The target is hypoxanthine phosphoribosyltransferase from Leptospira.

Target sequence: MKALFSEERIHNRVDELGREISRDFLGKELILIGVLNGGFIFTADLCRSIAIPHEIDFIGASSYGDEKESSGKIEYTKFLKRSIKGKSVLIVEDIVDTGRTLEFLVNDLMKHQPLSLKIAALFWKKEKANPHLYVDYYGFEIGDEYLVGYGLDHAGMYRNLPYVASLEPDDSKDD

Starting minibinder sequence: RRRSGGPFTGEDAALLAKFHKFIQDPDLSDEDALAKAIAELREAGTPNYDDLLEMVEEALARR

Structure prediction before any mutation:
Amino acid sequence: MKALFSEERIHNRVDELGREISRDFLGKELILIGVLNGGFIFTADLCRSIAIPHEIDFIGASSYGDEKESSGKIEYTKFLKRSIKGKSVLIVEDIVDTGRTLEFLVNDLMKHQPLSLKIAALFWKKEKANPHLYVDYYGFEIGDEYLVGYGLDHAGMYRNLPYVASLEPDDSKDD
Amino acid sequence: RRRSGGPFTGEDAALLAKFHKFIQDPDLSDEDALAKAIAELREAGTPNYDDLLEMVEEALARR
Repeated sequence: MKALFSEERIHNRVDELGREISRDFLGKELILIGVLNGGFIFTADLCRSIAIPHEIDFIGASSYGDEKESSGKIEYTKFLKRSIKGKSVLIVEDIVDTGRTLEFLVNDLMKHQPLSLKIAALFWKKEKANPHLYVDYYGFEIGDEYLVGYGLDHAGMYRNLPYVASLEPDDSKDD
Repeated sequence: RRRSGGPFTGEDAALLAKFHKFIQDPDLSDEDALAKAIAELREAGTPNYDDLLEMVEEALARR
């Protein structure tokens, strides 16, 4: 396991994002929607760095891994309890790569008529950009590393690390 | 993406919560909302005066 982002580096970047978001949403009815499970720590820290009053809710979504269906279905494991109609929505993700699950979520949430919908991600694999998604606020741009910590897991483990690290080949069963 | 100023203090957050309400109030003109925000900033004496004022001005401009 190789440490890539220290607790201090993450904290400082989250503060910068919170300041930008506070500036951009001052006067607007803001709701943060954290994407479970991976986004829970980033959402908790980000909301405390946003200095304006705002609502917070969470959503959980997963995709089926069925090879015969190919395009996989996405279903909610937890849906919103708060209305987003007429509100400025900020989706809070841990990591965005191709963004298939996130794209589904964005399209579905738009049906509930928010005033606006933007995306914050702690990590963005920008080189794998999805032309249908733009990450409005991002912490760090990353490559193909397999990340754990700060909410990111491997097999349910390591979410609790206060920093982010990459898994080494001997830490994985993919040898 | 670049921004000056230090992290927001608890006092700055309290000010921003007031400004948030001024800007959301449909009965306050931009001039009146700004005047109320300036009065609060002068009373508080925060080292982030310029940053917070600019935030209010930008928010009112996009209202």

All structures and binding effects described here are predicted by computation, and none has been measured.

The first variant is R3E+G6Q+A17V+M55D. In the binder's opening loop, Arg3 lies against target Arg23 and Gly6 makes a backbone hydrogen bond to target Arg19. Binder Ala17 (helix 1) touches target Pro53, and binder Met55 (helix 3) rests on target Ser22 and Arg23. The combination is expected to hurt binding greatly. No reliable complex emerges, perhaps partly because aspartate puts a charge where methionine packed.

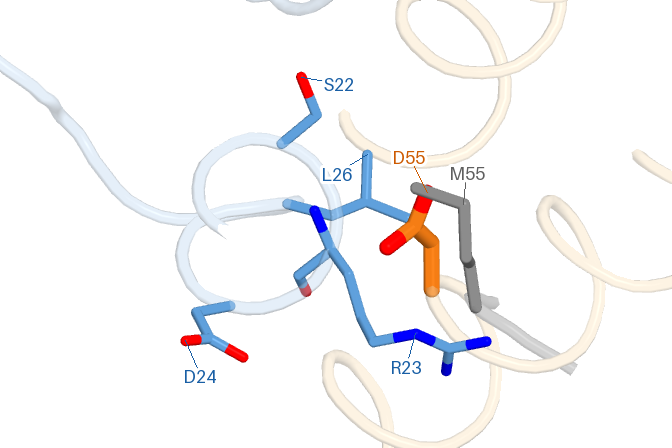
M55D laid onto the earlier pose by target Ser22 and Arg23, with the old side chain gray, the new one orange and target residues blue. Throughout, dashed lines are the polar contacts of just the one model drawn; some don't hold up in repeat predictions, and the text doesn't count them.

S4Q+F8V+A13M+Q24D alters binder Ser4, backbone-bonded to target Arg19, and Phe8, which covers target Arg19, Ser22 and Ala51. In helix 1, binder Ala13 grazes target Ala51 and Gln24 meets target Gly27. These mutations are expected to hurt severely, leaving the pose uncertain. Valine may be too small to replace the aromatic ring.

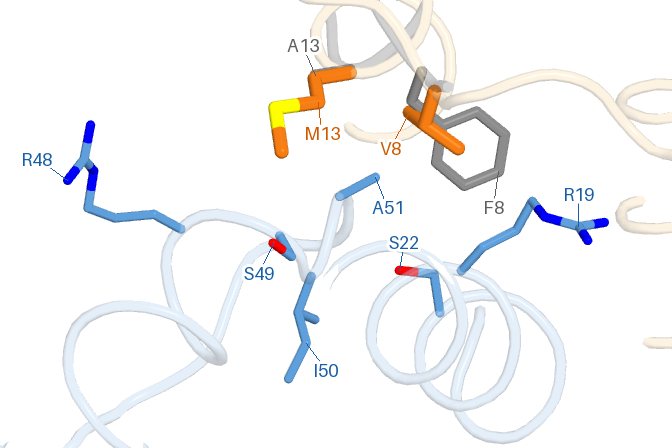
F8V and A13M near target Arg19, Ser22 and Ala51.

R3E+G6Q+F8D+H20L combines mutations at the loop contacts with target Arg23, Arg19 and Ala51 with one at binder His20. This helix 1 residue lies against target Leu26, Gly27, Lys28, Ile52 and Pro53, hydrogen-bonding to the Gly27 and Lys28 backbone. A large loss of binding is expected. The binder cannot be placed reliably, and leucine's inability to form those hydrogen bonds is one possible cause.

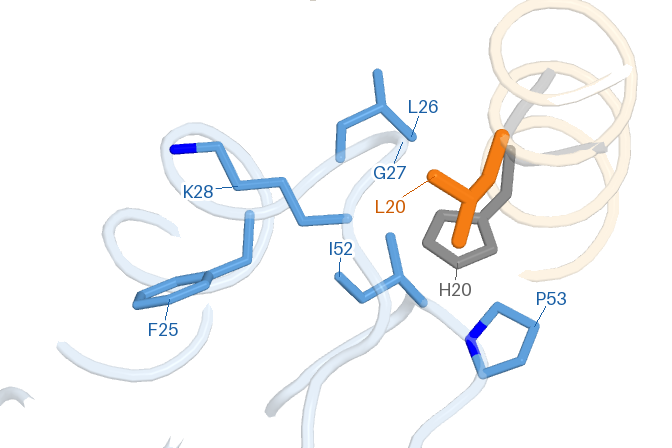
H20L laid onto the earlier pose beside target Leu26, Gly27, Lys28 and Pro53.

In F8E+L16P+E58R+R62K, the binder loses the Phe8 ring, Leu16 (against target Leu26) and Glu58 (salt-bridged to target Arg23). It also loses Arg62, which hydrogen-bonds to the backbone of target Arg23, Asp24 and Leu26. The set is expected to hurt badly and yields no trustworthy pose. Proline probably disrupts helix 1, while binder Arg58 would face a like charge.

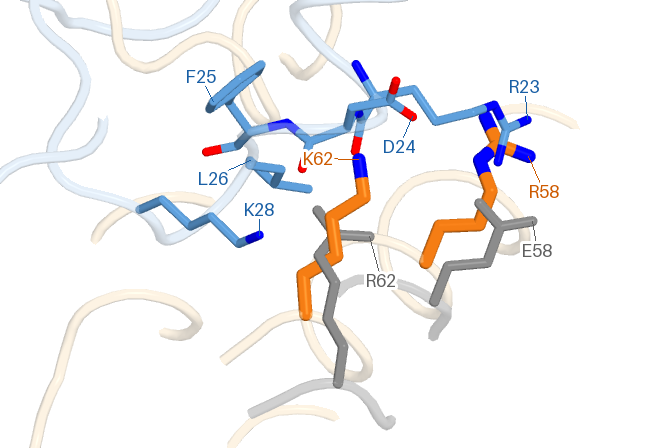
R62K and E58R laid onto the earlier pose near target Arg23 and Asp24.

A13T+Q24N+A59W changes binder Ala13, Gln24 and Ala59, which touch target Ala51, Gly27 and Leu26, respectively. Predicted binding suffers heavily. No dependable structure is obtained, but tryptophan plausibly overfills the space alanine occupied in helix 3.

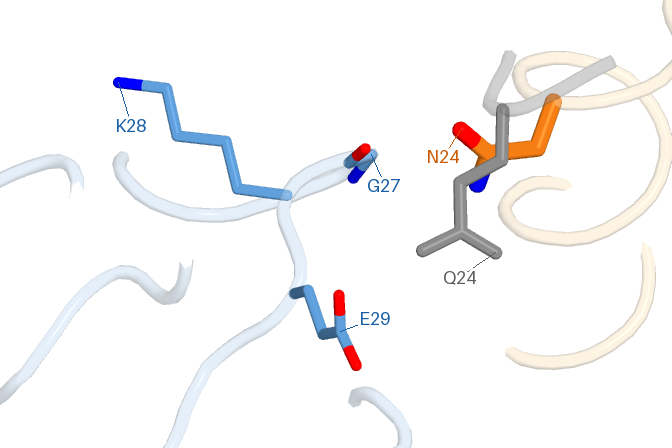
Q24N beside target Gly27, Lys28 and Glu29.

Q24E+E54Y+M55Y+R62E replaces binder Gln24, on target Gly27, and several helix 3 residues: Glu54, which skims target Arg23, Met55, which packs there, and the backbone-binding Arg62. It is expected to hurt greatly, and the docking becomes uncertain. Glutamate at 62 cannot donate arginine's hydrogen bonds and may repel target Asp24.

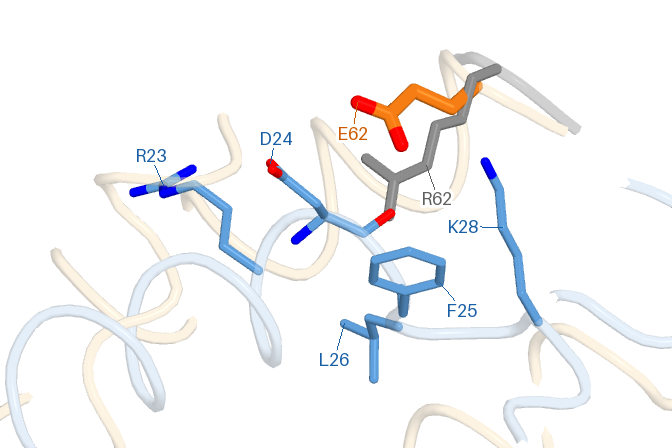
R62E laid onto the earlier pose near target Arg23, Asp24 and Leu26.

A13E+E54R+A59R+R62F revisits the binder's light contacts with target Ala51 and Arg23, along with Ala59 on target Leu26 and Arg62 on the neighboring backbone. The expected harm is large, with no credible pose. The new arginines may be unwelcome near target Arg23, and phenylalanine offers no side-chain hydrogen bonds.

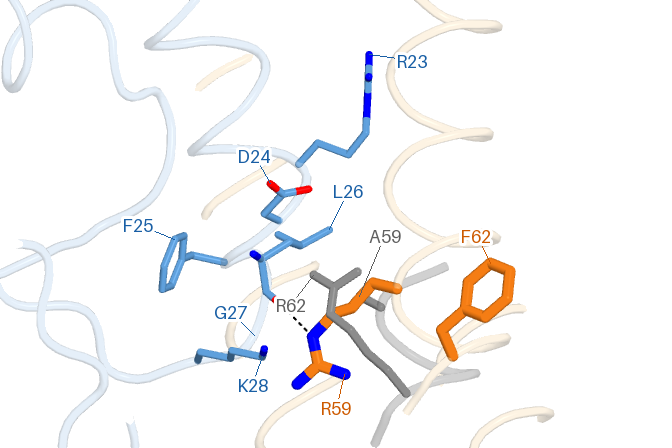
R62F and A59R by target Arg23, Asp24 and Leu26.

F8V+L16A+E58M mutates binder Phe8 (on target Arg19, Ser22 and Ala51), Leu16 (on target Leu26) and Glu58 (paired with target Arg23). Together they are expected to hurt sharply. The model settles on no firm arrangement, possibly because hydrophobic packing and a salt bridge are given up at once.

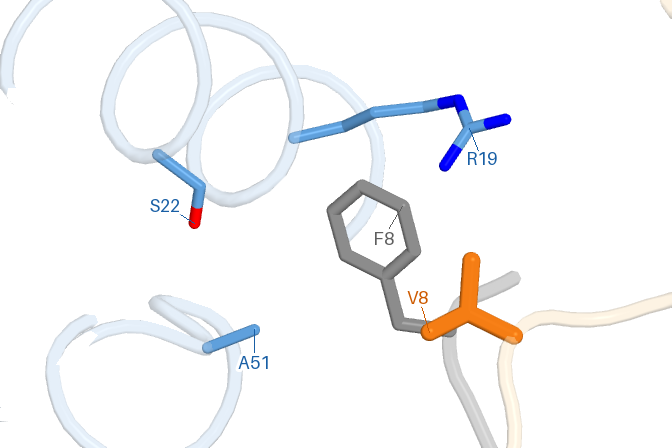
F8V laid onto the earlier pose against target Arg19, Ser22 and Ala51.

S4G+G5T+Q24R+R42E, also made from the starting design, changes binder Ser4, backbone-bonded to target Arg19, and Gln24, on target Gly27. Binder Gly5 and Arg42 (helix 2) have no lasting target contact. The variant is expected to help, and it becomes the best design so far. Binder Arg24 keeps the Gly27 contact and reaches target Glu29, while Thr5 brushes target Arg19. Gly4 loses its hydrogen bond and Arg3 its packing on target Arg23. A long, positive side chain near Glu29 may explain the gain, although no mutation is tested alone.

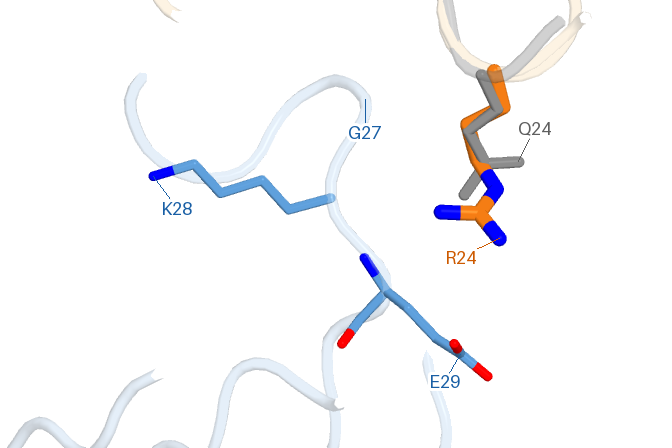
Q24R beside target Gly27, Lys28 and Glu29.

Built on that design, E43A+N48E+L52I changes binder residues in helix 2, the following loop and helix 3, none in steady contact with the target. This set is expected to help and is carried forward as the best design so far. Binder Glu48 forms a salt bridge with target Arg19, joining binder Asp51, while Ala43 and Ile52 stay off the interface. The added charge pair is the likeliest reason, though indirect effects of the other mutations cannot be excluded.

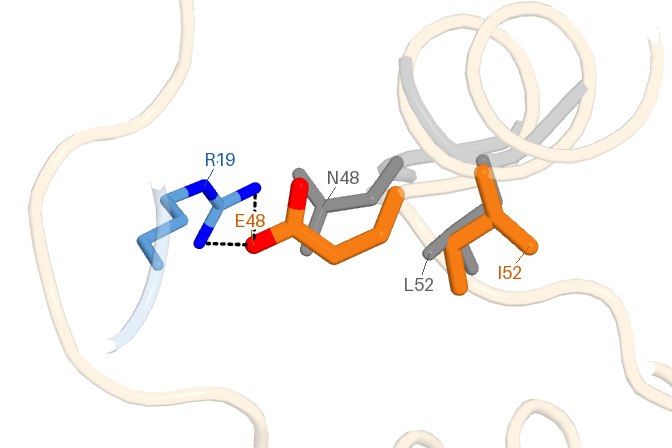
N48E and L52I with target Arg19.

R3Q+R24E+R62K replaces binder Arg3, again lying on target Arg23, Arg24, on target Gly27 and Glu29, and Arg62, on the target backbone. It is expected to hurt relative to the best design so far. Binder Gln3 only grazes target Arg19, Glu24 loses target Glu29, and Lys62 hydrogen-bonds only to target Asp24. A new bond from binder His20 to the target Lys28 backbone does not compensate. Lysine probably cannot span the backbone as arginine's broad guanidinium group does, and Glu24 may be repelled by Glu29.

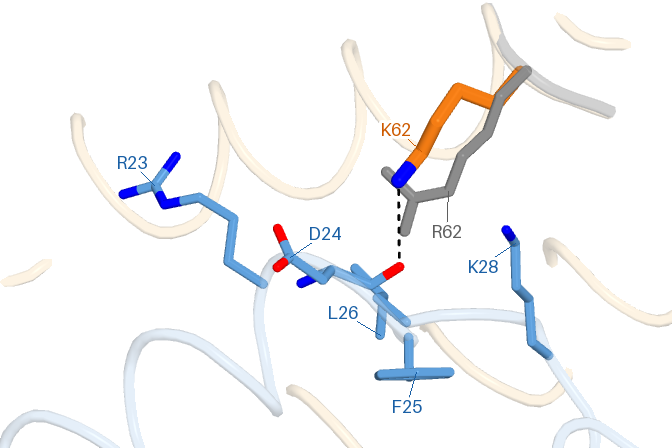
R62K near target Arg23, Asp24, Leu26 and Lys28.

F8H+L16A+R24D+E54S alters binder Phe8 (now on target Arg19 and Ala51), Leu16 (on target Leu26), Arg24 (on target Gly27 and Glu29) and Glu54 (now salt-bridged to target Arg23). It is expected to hurt a great deal, and its pose is unresolved. Reduced packing, the missing salt bridge and an acid near target Glu29 could all contribute.

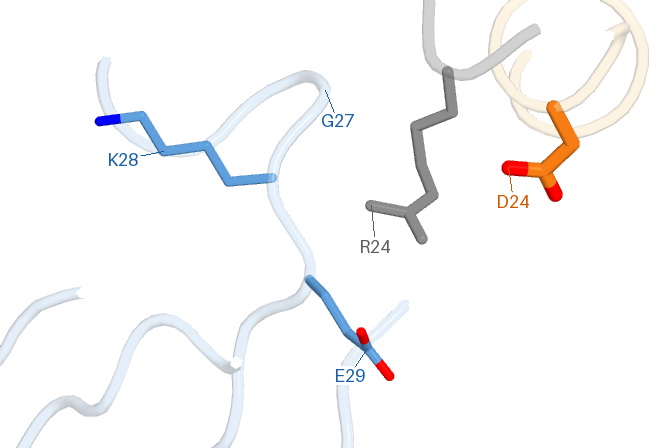
R24D laid onto the earlier pose beside target Gly27 and Glu29.

G6W+F8Y+A17T enlarges binder Gly6, backbone-bonded to target Arg19, Phe8, on target Arg19 and Ala51, and Ala17, on target Pro53. The prediction is that this hurts. Binder Tyr8 and Thr17 keep their predecessors' contacts, whereas Trp6 packs on Arg19 without the hydrogen bond, and Arg3 no longer has its charge near target Arg23. The loop may need glycine's flexibility to present its backbone.

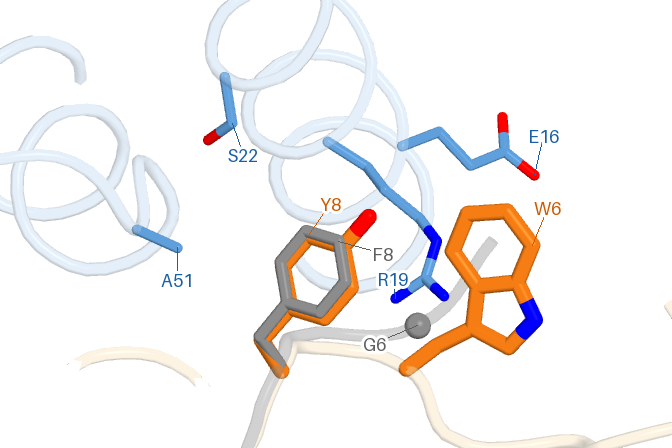
G6W and F8Y near target Arg19, Ser22 and Ala51.

R3K+R24Y+E58F changes binder Arg3 and Glu58, both at target Arg23, and Arg24, at target Gly27 and Glu29. These mutations are expected to hurt substantially. Binder Lys3 leaves the interface and Phe58 only skims Arg23, although Tyr24 hydrogen-bonds to Glu29 and His20 to the target Lys28 backbone. The lost salt bridge probably outweighs these additions.

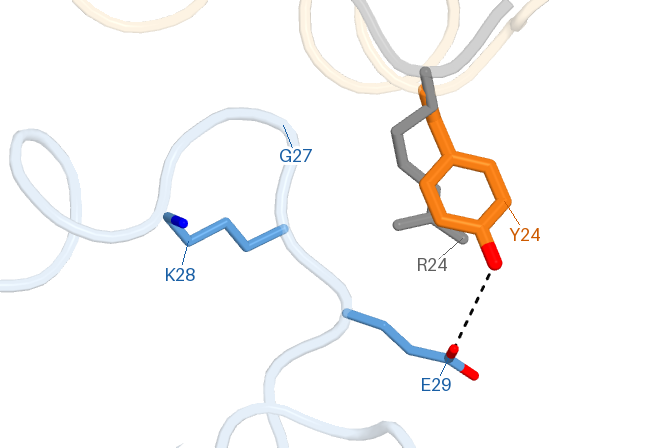
R24Y beside target Gly27, Lys28 and Glu29.

R3E+L16T+E54D+M55L mutates binder Arg3, Glu54 and Met55, which surround target Arg23, and Leu16, on target Leu26. A steep drop in binding is expected. With no reliable pose the cause is unclear, but aspartate may fall short of Arg23 and threonine may cover Leu26 poorly.

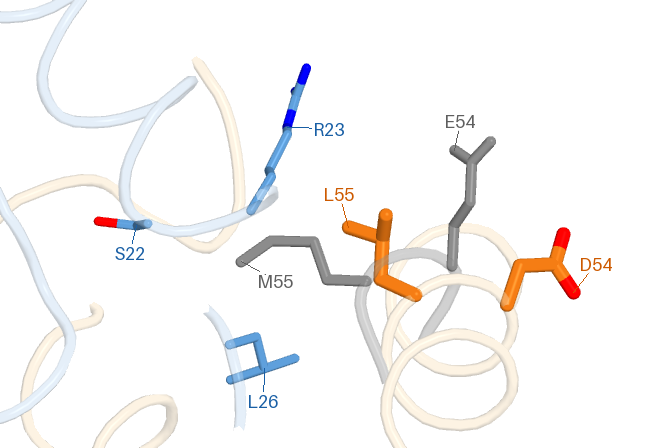
M55L and E54D near target Ser22, Arg23 and Leu26.

R24T+A59Y+R62H replaces binder Arg24 (on target Gly27 and Glu29), Ala59 (on target Leu26) and Arg62 (on the backbone of target Arg23, Asp24 and Leu26). It is expected to hurt markedly. Binder Thr24 keeps only Gly27, Tyr59 moves onto Gly27 as Ile23 loses it, and His62 makes no lasting contact. Binder Met55 shifts from target Ser22 to Leu26, and Phe8 picks up Ser22. Tyrosine's bulk seems to disturb the packing, while histidine is probably too short to reach the backbone.

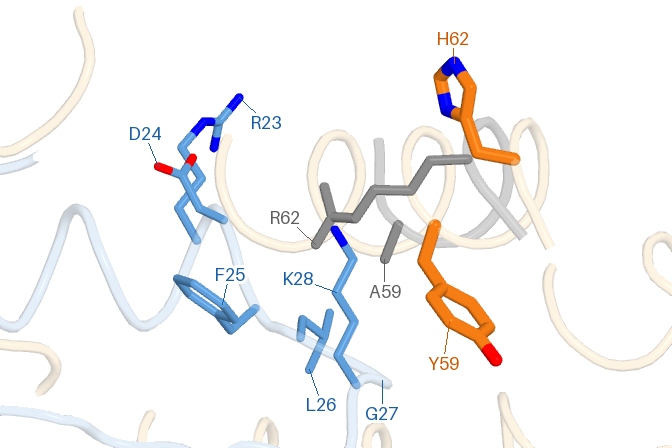
R62H and A59Y near target Asp24, Leu26 and Gly27.

G4Q+F8D+M55Y changes binder Gly4, which in the best design so far makes a backbone hydrogen bond to target Arg19, Phe8, on target Arg19 and Ala51, and Met55, on target Ser22 and Arg23. The combination is expected to hurt severely and gives no convincing complex. Aspartate probably cannot replace the ring's packing, even beside an arginine, and tyrosine may crowd the methionine site.

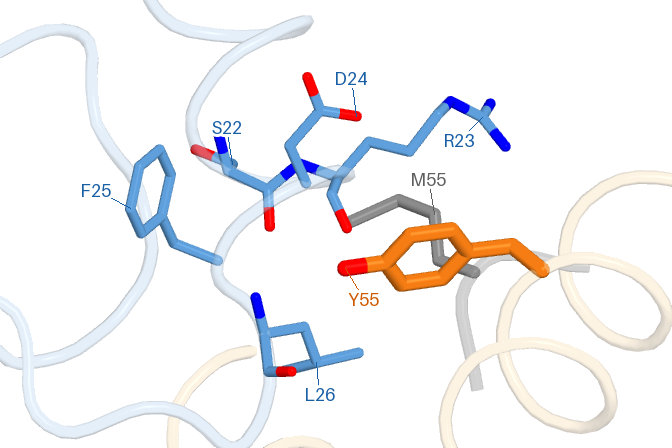
M55Y laid onto the earlier pose near target Ser22, Arg23 and Leu26.

The best design overall carries S4G+G5T+Q24R+R42E and E43A+N48E+L52I. It is predicted to bind far better than the starting design, with a confidently modelled interface.

Final sequence: RRRGTGPFTGEDAALLAKFHKFIRDPDLSDEDALAKAIAELEAAGTPEYDDILEMVEEALARR

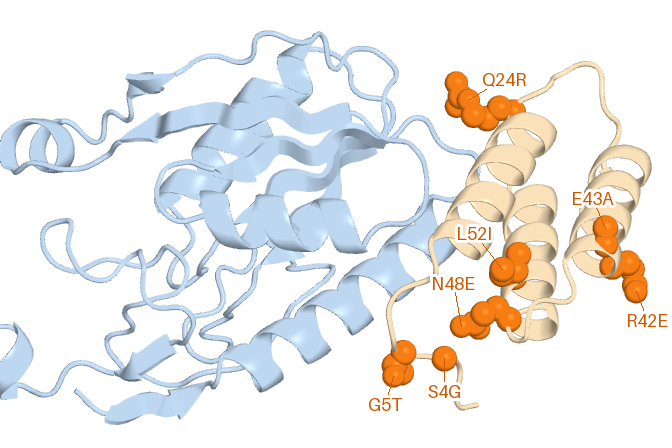
The final complex, with the target pale blue, the binder pale orange and side chains that differ from the start as orange spheres.

The predictions favor a binder that meets the target's helical arginines with acids: Glu48 and Asp51 for target Arg19, and Glu54 and Glu58 for target Arg23. They also favor a flexible opening loop, in which binder Gly4 and Gly6 offer backbone hydrogen bonds to Arg19 and Phe8 packs on target Arg19 and Ala51. Binder Met55 supplies a pliable side chain over target Ser22 and Arg23.

Around the target's Leu26–Gly27 loop, the preferred pattern is hydrophobic binder Leu16 and Ile23, a small Ala59, and His20 bonding to the backbone, with Ala17 against nearby target Pro53. Binder Arg62 grips the target backbone, and Arg24 extends toward target Glu29. The predictions disfavor variants with bulk at binder positions 6 or 59, smaller residues at 8 or 16, an acid at 24, or replacements for Met55, Glu58 or Arg62. Because every variant combines several mutations, these preferences at single positions remain inferences.